Side-chain requirements of a minibinder against a CENP-V/GFA domain-containing protein

The target is a CENP-V/GFA domain-containing protein, represented by a sequence that may cover just one domain of it: MDNPIHEGGCRCGRLRFRLRSDPVLTIACHCRGCQRMTASAFSLGALHPTASFEVVSGETLVGGLHGPAEHIHCSYCLSWIYTRPTLAAGVVFVRPTMLDHPDAFTPFVEFATSEKLPWAFTPAKRRFAGFPSREEFAALLPDYAIHAREAAG

The site considered here combines a helical stretch near the target's C-terminus with neighbouring strands and a loop. It is engaged by a three-helix minibinder of 63 residues, which starts from this sequence: GDEETMKQLIREIEEYAEENGISVITLSIAFEMYTGEGDYSPEELLEKFREFKKVIKKYRKEN

A model of the two together, with the target as the first chain:
């Protein structure tokens, strides 16, 4: 078994997962849908290569909003674990608050700030009033990667 | 031919990734998002990658 660099699980402890990569983008989405799905000011998400992600125990179900994107939850406690997006094959959208050590998963970009609660601030370096176009979204990944390297150096 | 064009595309992706300190995996995912779904010839893909590099530069200059 490959050594994971991040591990996490649901609130009840039944579902456990592993990541063998750092994220390729971190996102806070302020849209009303994300507020409803999280019962919070925004959803926090991290994009990872699908090949780096593994559910290692527990049962899942599709929940939240049913559609082409699949939001995967713990079948018992309904913690939202990850989403299989339609944006691109080969990535999953993991919820960093389900990680055992989420501290380093600071949002880089905010989406849907036109819908944000006025008191909900993040340290994100990029923001969109709505959602980025496909071209803009694609450009965020190298932007994030370069920013992360510059901050580390 | 098509095989030679695909080799050139891979080379240009690898060169850009190295020049900017980005993993090839990250850049490849980003390029897939940029192109979206479609049946592109190798020549079309190479053109799109060269355009994508310009899009990245413009986006970063503006932010």
């Amino acid at each position: 078994m490959d050594n994971p660099i991040h591990e996490g699980g649901c609130r009840c402890g039944r579902l456990r997962f592993r990541l063998r990569s750092d994220p390729v983008l971190t996102i806070a989405c302020h849209c009303r849908g994300c507020q409803r799905m999280t019962a919070s000011a925004f959803s926090l998400g991290a994009l990872h290569p699908t090949a780096s992600f593994e559910v290692v125990s527990g049962e899942t179900l599709v929940g939240g909003l049913h559609g082409p994107a699949e939001h995967i939850h713990c079948s018992y406690c309904l913690s939202w674990i990850y989403t299989r997006p339609t944006l691109a094959a080969g990535v999953v959208f993991v919820r960093p608050t389900m990680l055992d050590h989420p501290d380093a998963f600071t949002p880089f970009v905010e989406f849907a700030t036109s819908e944000k609660l006025p008191w909900a601030f993040t340290p994100a370096k990029r923001r969109f009033a709505g959602f980025p176009s496909r071209e803009e979204f694609a450009a965020l990944l190298p932007d994030y990667a370069i920013h992360a390297r510059e901050a580390a150096g | 031919g098509d095989e030679e064009t695909m080799k050139q595309l891979i080379r240009e992706i690898e060169e850009y990734a190295e020049e900017n300190g980005i993993s090839v995996i990250t850049l490849s995912i980003a390029f897939e998002m940029y192109t979206g779904e479609g049946d592109y010839s190798p020549e079309e893909l190479l053109e799109k990658f060269r355009e994508f590099k310009k899009v990245i530069k413009k986006y970063r200059k503006e932010n």

All structures and effects on binding described here are computed, not measured. In the starting complex, the binder's second helix lays T26, I29, A30 and M33 against a hydrophobic target surface that includes V24, P49, V91, F137 and L141. The preceding binder loop lies beside target I146 and R149, while the third helix runs past target A138, P142 and D143. Each variant is made from, and compared with, the current lead, meaning the best design so far.

P42A, in the binder's third helix, is predicted to impair binding. Neither proline nor alanine keeps any consistent contact with the target, yet binder G21 loses its backbone hydrogen bond to target R149 and binder M33 loses touch with target L87. An indirect shift in the fold is possible, but the local contacts offer no explanation. The starting design remains the current lead.

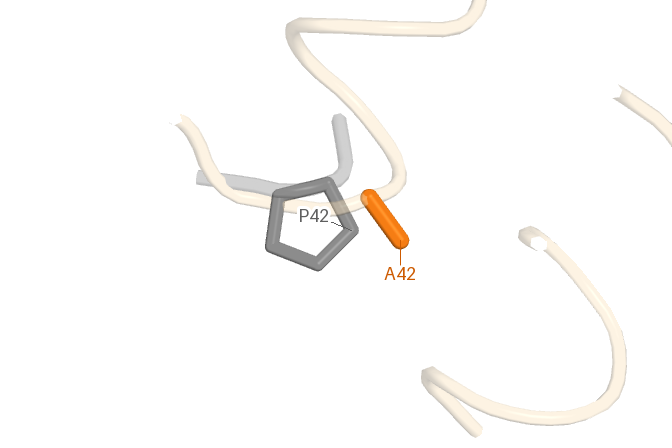
Binder substitution P42A, with the old side chain gray and the new one orange; target residues, blue in close-ups, are too distant to be drawn here. Here and below, any dashes link polar atoms that lie close in one sampled model; a bond that most other predictions lack is treated as absent in the text.

With G21W, I29F and A30K together, the modelled interaction gets much weaker, and the binder can no longer be placed reliably. In the current lead, G21 bonds through its backbone to target R149, I29 fits against target P49, V91 and L141, and A30 also meets L141. All three substitutions add bulk, and lysine brings charge to a nonpolar surface. Crowding is plausible, although no single change can be blamed.

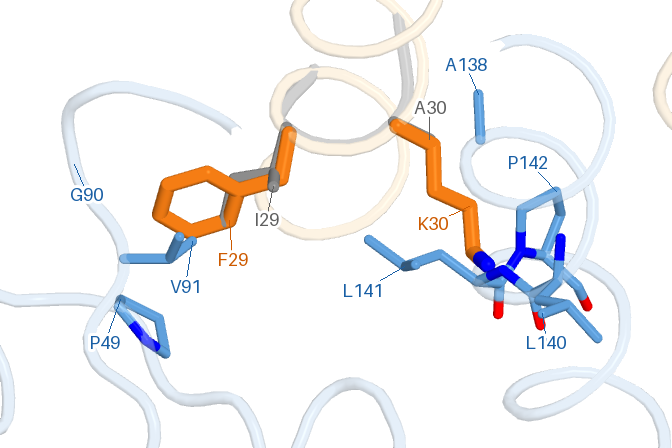
I29F and A30K overlaid on the earlier pose, near target P49, V91, L141 and P142.

The combination of I29V, M33R and F52S ranks far lower. Binder M33 normally sits among target L87, A88, V91, F137, A138 and L141, and binder F52 rests on A138. The variant has no dependable bound arrangement, perhaps because it puts a charge into this hydrophobic patch while trimming nonpolar surface from positions 29 and 52.

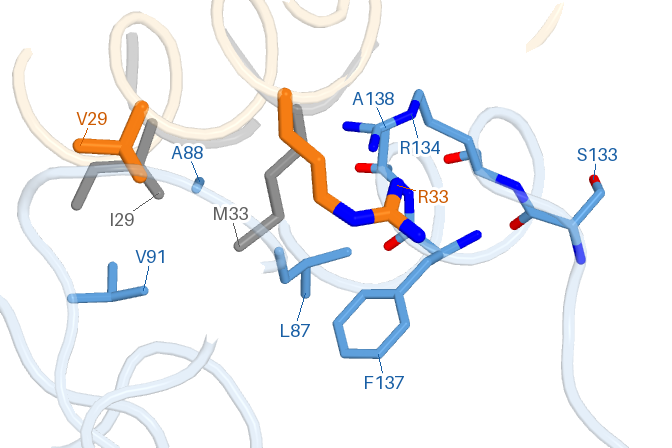
M33R and I29V superimposed on the earlier pose, with target L87, V91, F137 and A138.

Predicted affinity decreases sharply with G21Q, M33Q and Y34A. Glutamine resembles methionine in length but offers a polar amide to the hydrophobic patch, and alanine lacks the ring that binder Y34 lays against target E135. Replacing glycine may also strain the binder loop. With the variant's placement uncertain, these effects cannot be separated.

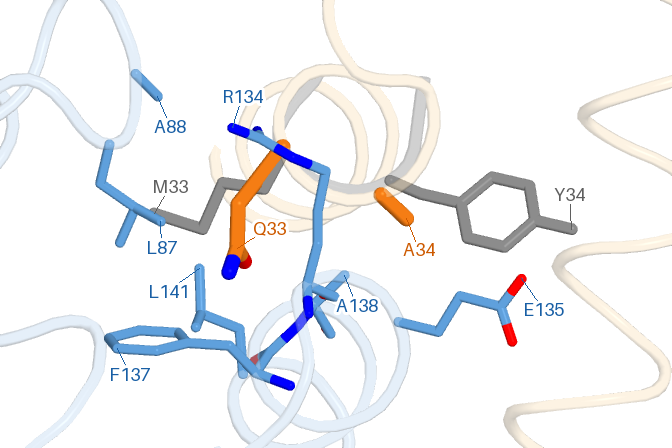
M33Q and Y34A in the frame of the earlier pose, beside target L87, E135, F137 and L141.

N20I, I22R and I29V are jointly predicted to weaken binding greatly, and no clear binding mode emerges. Binder N20 originally touches target I146, and binder I22 covers target P142, A145 and I146. Arginine seems a poor match for that nonpolar face, and valine has less reach towards target P49 and V91, but neither change is tested alone.

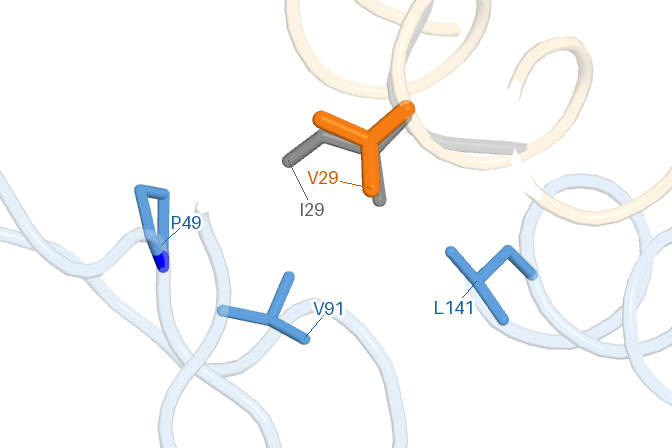
I29V mapped onto the earlier pose, facing target P49, V91 and L141.

The single substitution R60L ranks far below the current lead. Binder R60 forms a salt bridge with target D143 and leans on I146, although it also lies near the like charge of target R126. Leucine would relieve that repulsion but cannot pair with aspartate. Since the complex becomes poorly defined, the arginine appears to contribute more than it costs.

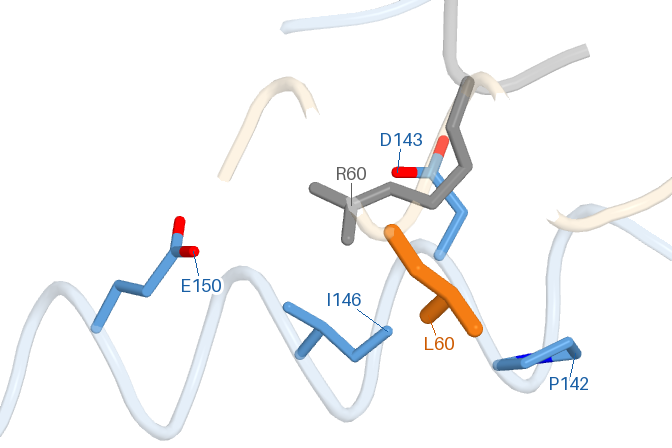
R60L overlaid on the earlier pose, near target P142, D143, I146 and E150.

R60I is predicted to impair binding severely, again leaving the binder without a well-defined position. Isoleucine offers a differently branched hydrocarbon to target I146 and nothing to the charge of D143. Taken with the leucine result, this suggests that hydrophobic surface cannot stand in for the long, positively charged side chain.

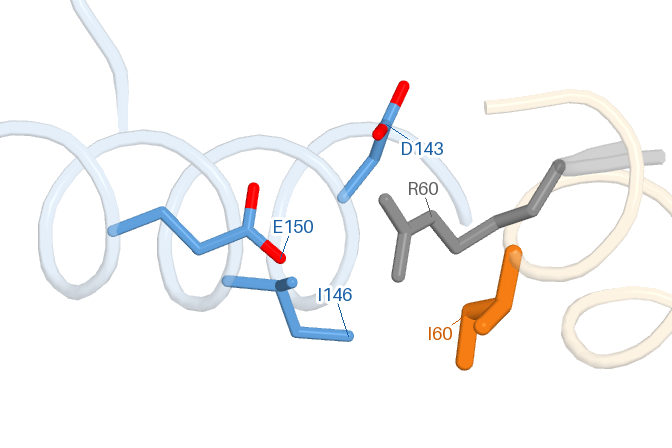
Binder R60I with target D143, I146 and E150.

When F52I is introduced alone, the modelled interaction gets far weaker. Binder F52 lies against target A138, whereas the isoleucine variant yields no trustworthy complex. Both residues are hydrophobic, so size and shape probably matter. The shorter, beta-branched isoleucine may fail to fill the ring's space, either at the interface or between the binder's own helices.

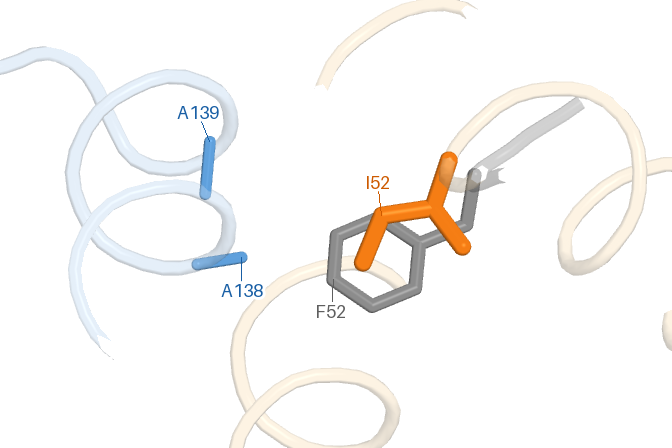
Binder F52I beside target A138 and A139.

A variant carrying N20E, G36R and R60E shows a large decrease in predicted affinity. Beforehand, binder N20 contacts target I146 and binder G36 only grazes target R134; afterwards, the contacts are too uncertain to assign. The old geometry would put binder E60 near target D143 and binder R36 near target R134, so repulsion between like charges could contribute at either place.

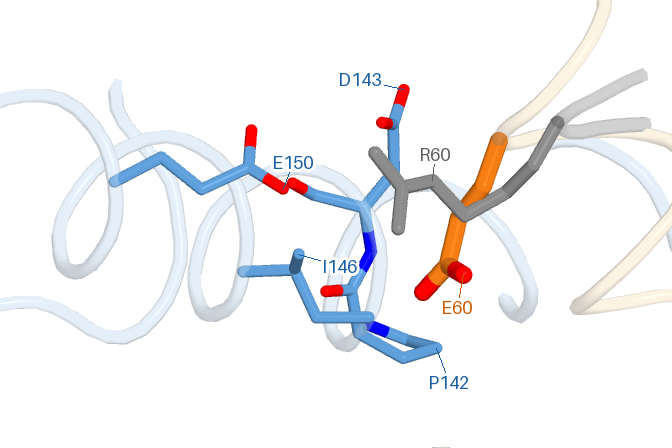
R60E superimposed on the earlier pose, with target P142, D143, I146 and E150.

Together, I22V, Y34F and F52L are predicted to weaken binding, though the complex stays defined. Binder V22 keeps target A145 and I146 but no longer reaches P142, L52 only brushes target A138, and the bond from binder G21 to target R149 disappears. There are gains too: binder F34 touches target A138 as well as E135, binder A30 and Y59 meet target P142 and R126 respectively, and binder R60 pairs with target E150. These apparently fail to offset the looser fit elsewhere.

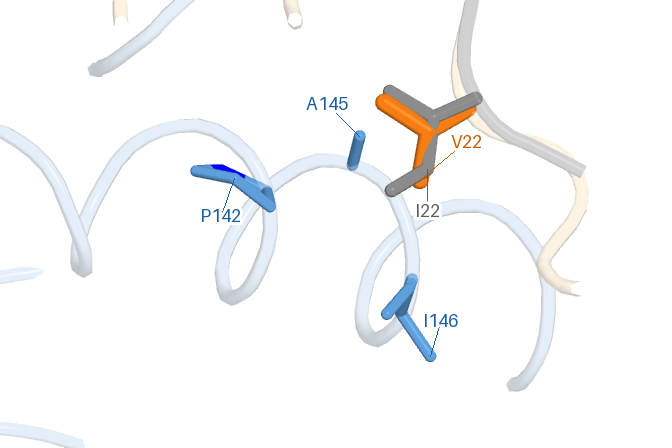
Binder I22V alongside target P142, A145 and I146.

Combining N20W, A30Y and V55R makes the modelled interaction much weaker, with no convincing placement of the binder. In the current lead, N20 meets target I146, A30 sits against target L141, and V55 skims target E135. Arginine could in principle pair with that glutamate, but all three replacements need more room, and the tyrosine may collide with the target helix. Their individual effects remain unresolved.

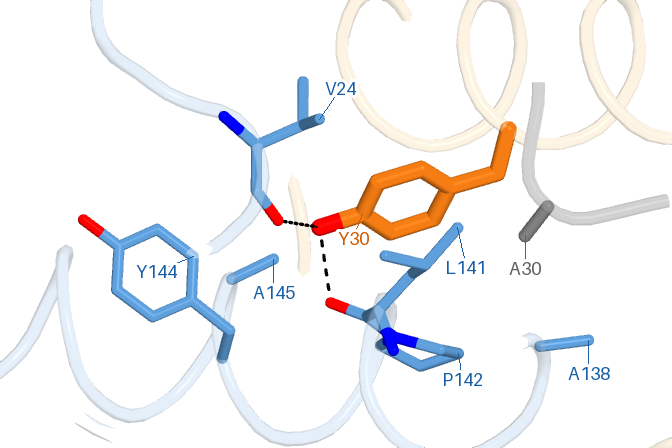
Binder A30Y among target V24, A138, L141, P142 and Y144.

A30G by itself ranks far lower and leaves the bound geometry uncertain. The substitution removes only the methyl group that touches target L141, but glycine also tends to destabilise helices. Lost packing, a less stable second helix in the binder, or both could account for so large an effect from so small a change.

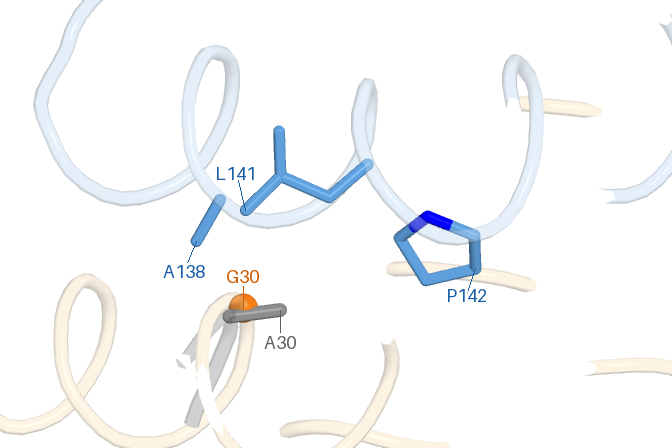
Binder A30G opposite target A138, L141 and P142.

With R60Y, predicted affinity decreases greatly. The binder adopts a different pose, in which Y60 lies against target F131 and P132 instead of the arginine's partners, D143 and I146. The new contacts therefore belong to another arrangement and do not add to the original one. Like leucine and isoleucine, tyrosine lacks the positive charge that may help to locate this end of the helix.

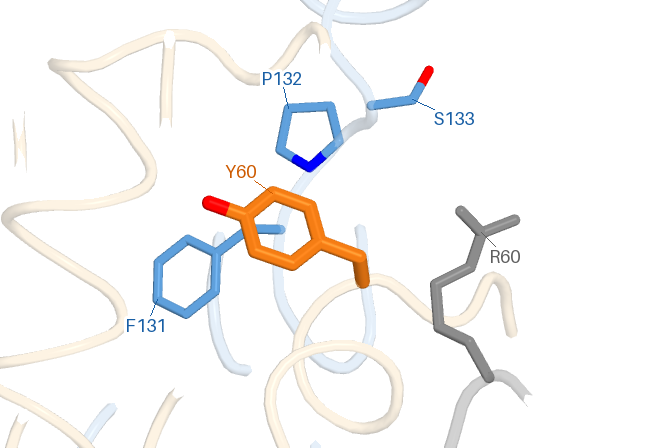
R60Y with the earlier binder laid onto the variant's pose, near target F131, P132 and S133.

G21E, M33R and I56Y in combination are predicted to impair binding heavily. They alter the binder's link to target R149, its contact with the patch around target F137, and its contact with target P142, respectively. No reliable structure shows what replaces these, but a less pliable loop, a buried charge and an oversized ring are all possible causes. The starting design is still the current lead.

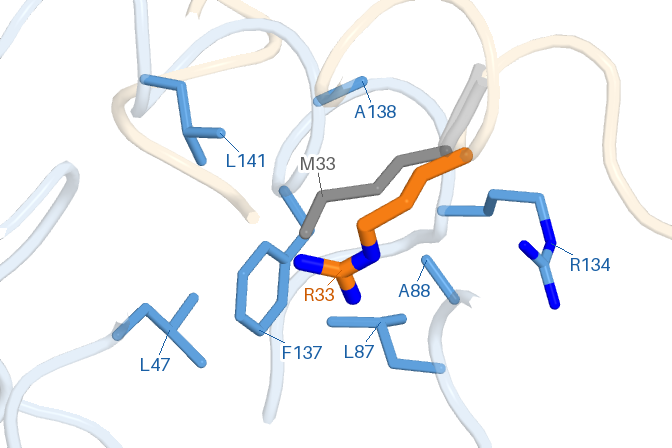
M33R mapped onto the earlier pose, among target L47, L87, R134, F137 and L141.

I25V, M33I and E37D in combination are predicted to improve binding. Binder I33 gives up methionine's contacts with target A88 and V91 but retains L87, F137, A138 and L141, along with the backbone hydrogen bond to R134. Binder position 25 still only grazes target P49, and position 37 has no lasting contact before or after. Elsewhere, binder E32 now rests on target A88 and hydrogen-bonds to the backbone of G90, and binder A30 gains target P142, while binder Y59 loses target L140. A compact hydrophobic residue at 33 may let the helix settle against the target loop, but the gain belongs to the set as a whole. All three substitutions are carried into the new lead.

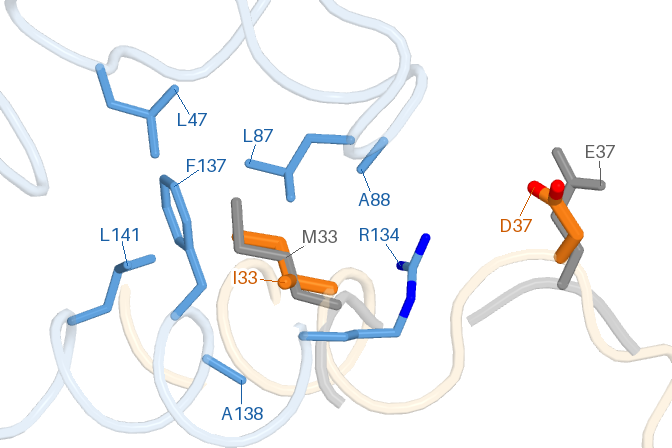
Binder M33I and E37D with target L87, A88, R134, F137, A138 and L141.

On this background, Y34Q makes the modelled interaction far weaker. The current lead's tyrosine lies across target E135 and A138, whereas the glutamine variant cannot be positioned with any certainty. Glutamine can form hydrogen bonds but lacks a broad, flat face. Because the earlier variant containing Y34F keeps these contacts, the ring seems more important than the hydroxyl.

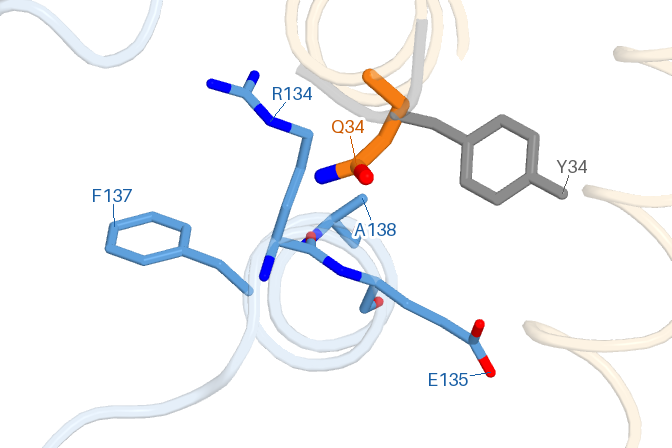
Y34Q overlaid on the earlier pose, beside target R134, E135, F137 and A138.

A30F is predicted to weaken binding drastically, and gives no credible bound arrangement. Binder A30 now nestles against target L141 and P142, where there is probably no room for a phenyl ring. Since glycine also fares poorly, this position appears to have a narrow size tolerance, consistent with the combinations containing lysine or tyrosine there.

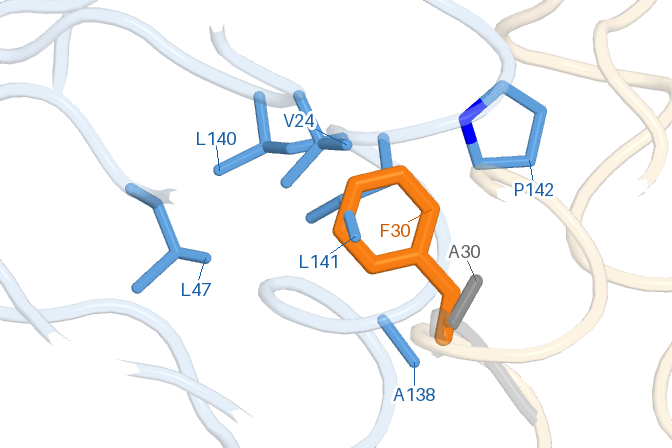
A30F superimposed on the earlier pose, near target V24, L47, L141 and P142.

Predicted affinity increases with S23P, in the loop before the binder's second helix. Serine has no persistent target contact, proline only just reaches target A145, and neighbouring binder I22 loses its contact with that residue. The contacts thus explain little. Proline restricts the backbone and may hold the loop in a shape suited to the target. The substitution is kept in the current lead.

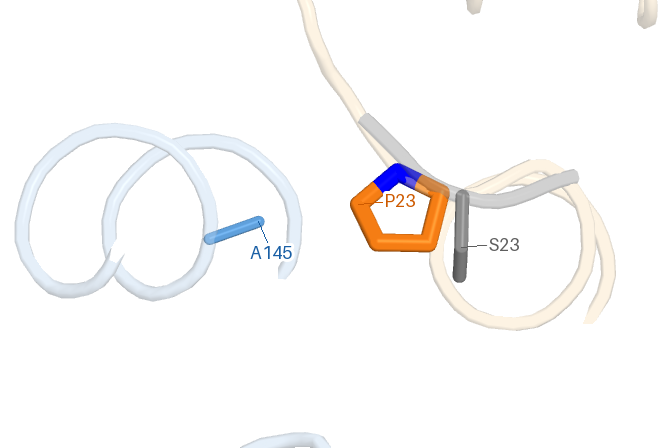
Binder S23P next to target A145.

The variant with G21E, I33E and D37T ranks far lower, has no dependable placement, and is not retained. Binder D37 has no regular target contact to lose, but G21 bonds to target R149 and I33 sits among target L87, F137, A138 and L141. Burying a carboxylate there should be costly, although the accompanying substitutions prevent a firm attribution.

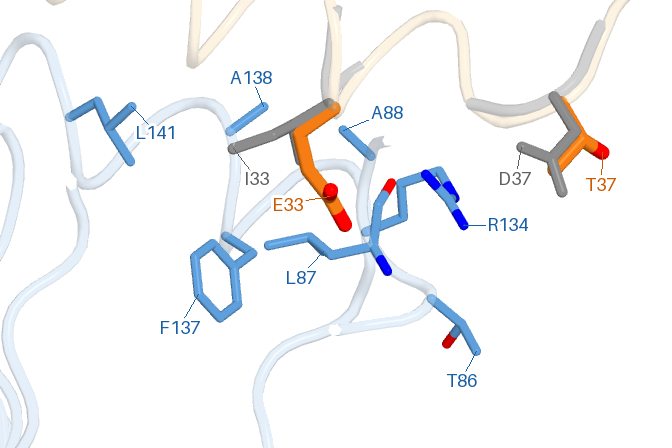
I33E and D37T in the frame of the earlier pose, with target L87, R134, F137 and L141.

The best design overall carries S23P, I25V, M33I and E37D. It ranks far higher than the starting design, and its interface is predicted with confidence. Its sequence is: GDEETMKQLIREIEEYAEENGIPVVTLSIAFEIYTGDGDYSPEELLEKFREFKKVIKKYRKEN

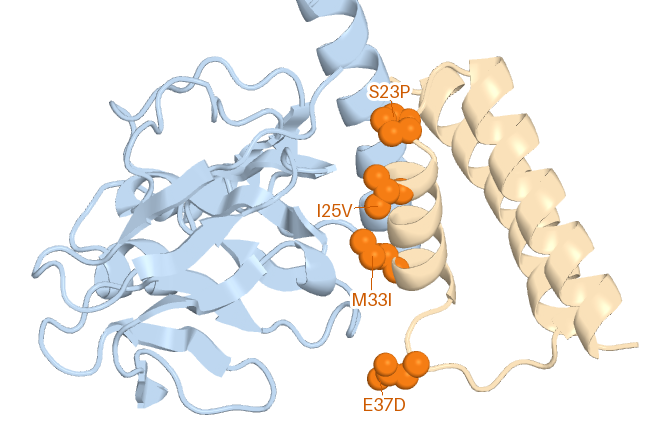
The whole final complex, with the target pale blue, the binder pale orange, and side chains that differ from the start as orange spheres.

For this target, the predictions favor a closely fitted hydrophobic face on the binder's second helix, with T26, I29, A30 and I33 gathered around target L141. Position 30 is best served by alanine, since both removing its methyl group and adding a ring are heavily penalised. Position 33 suits a nonpolar side chain, isoleucine or methionine. Every variant with a polar or charged residue there ranks far lower, though always alongside other substitutions. Aromatic rings are favored at binder positions 34 and 52, against target E135 and A138, while binder I22 and I56 cover target P142.

Around this centre, the favored design makes hydrogen bonds from the backbones of binder G21 and I33 to target R149 and R134 respectively, from binder E32 to the target backbone at A89 and G90, and from binder Y59 to target D143. Proline is preferred to serine at binder position 23. Arginine is worth keeping at 60, where every replacement tried in the starting design ranks far lower, although it is not among the final design's steady contacts. The predictions argue against putting charge into the hydrophobic patch, adding bulk where the helices meet closely, and assuming that one hydrophobic side chain can replace another of a different shape.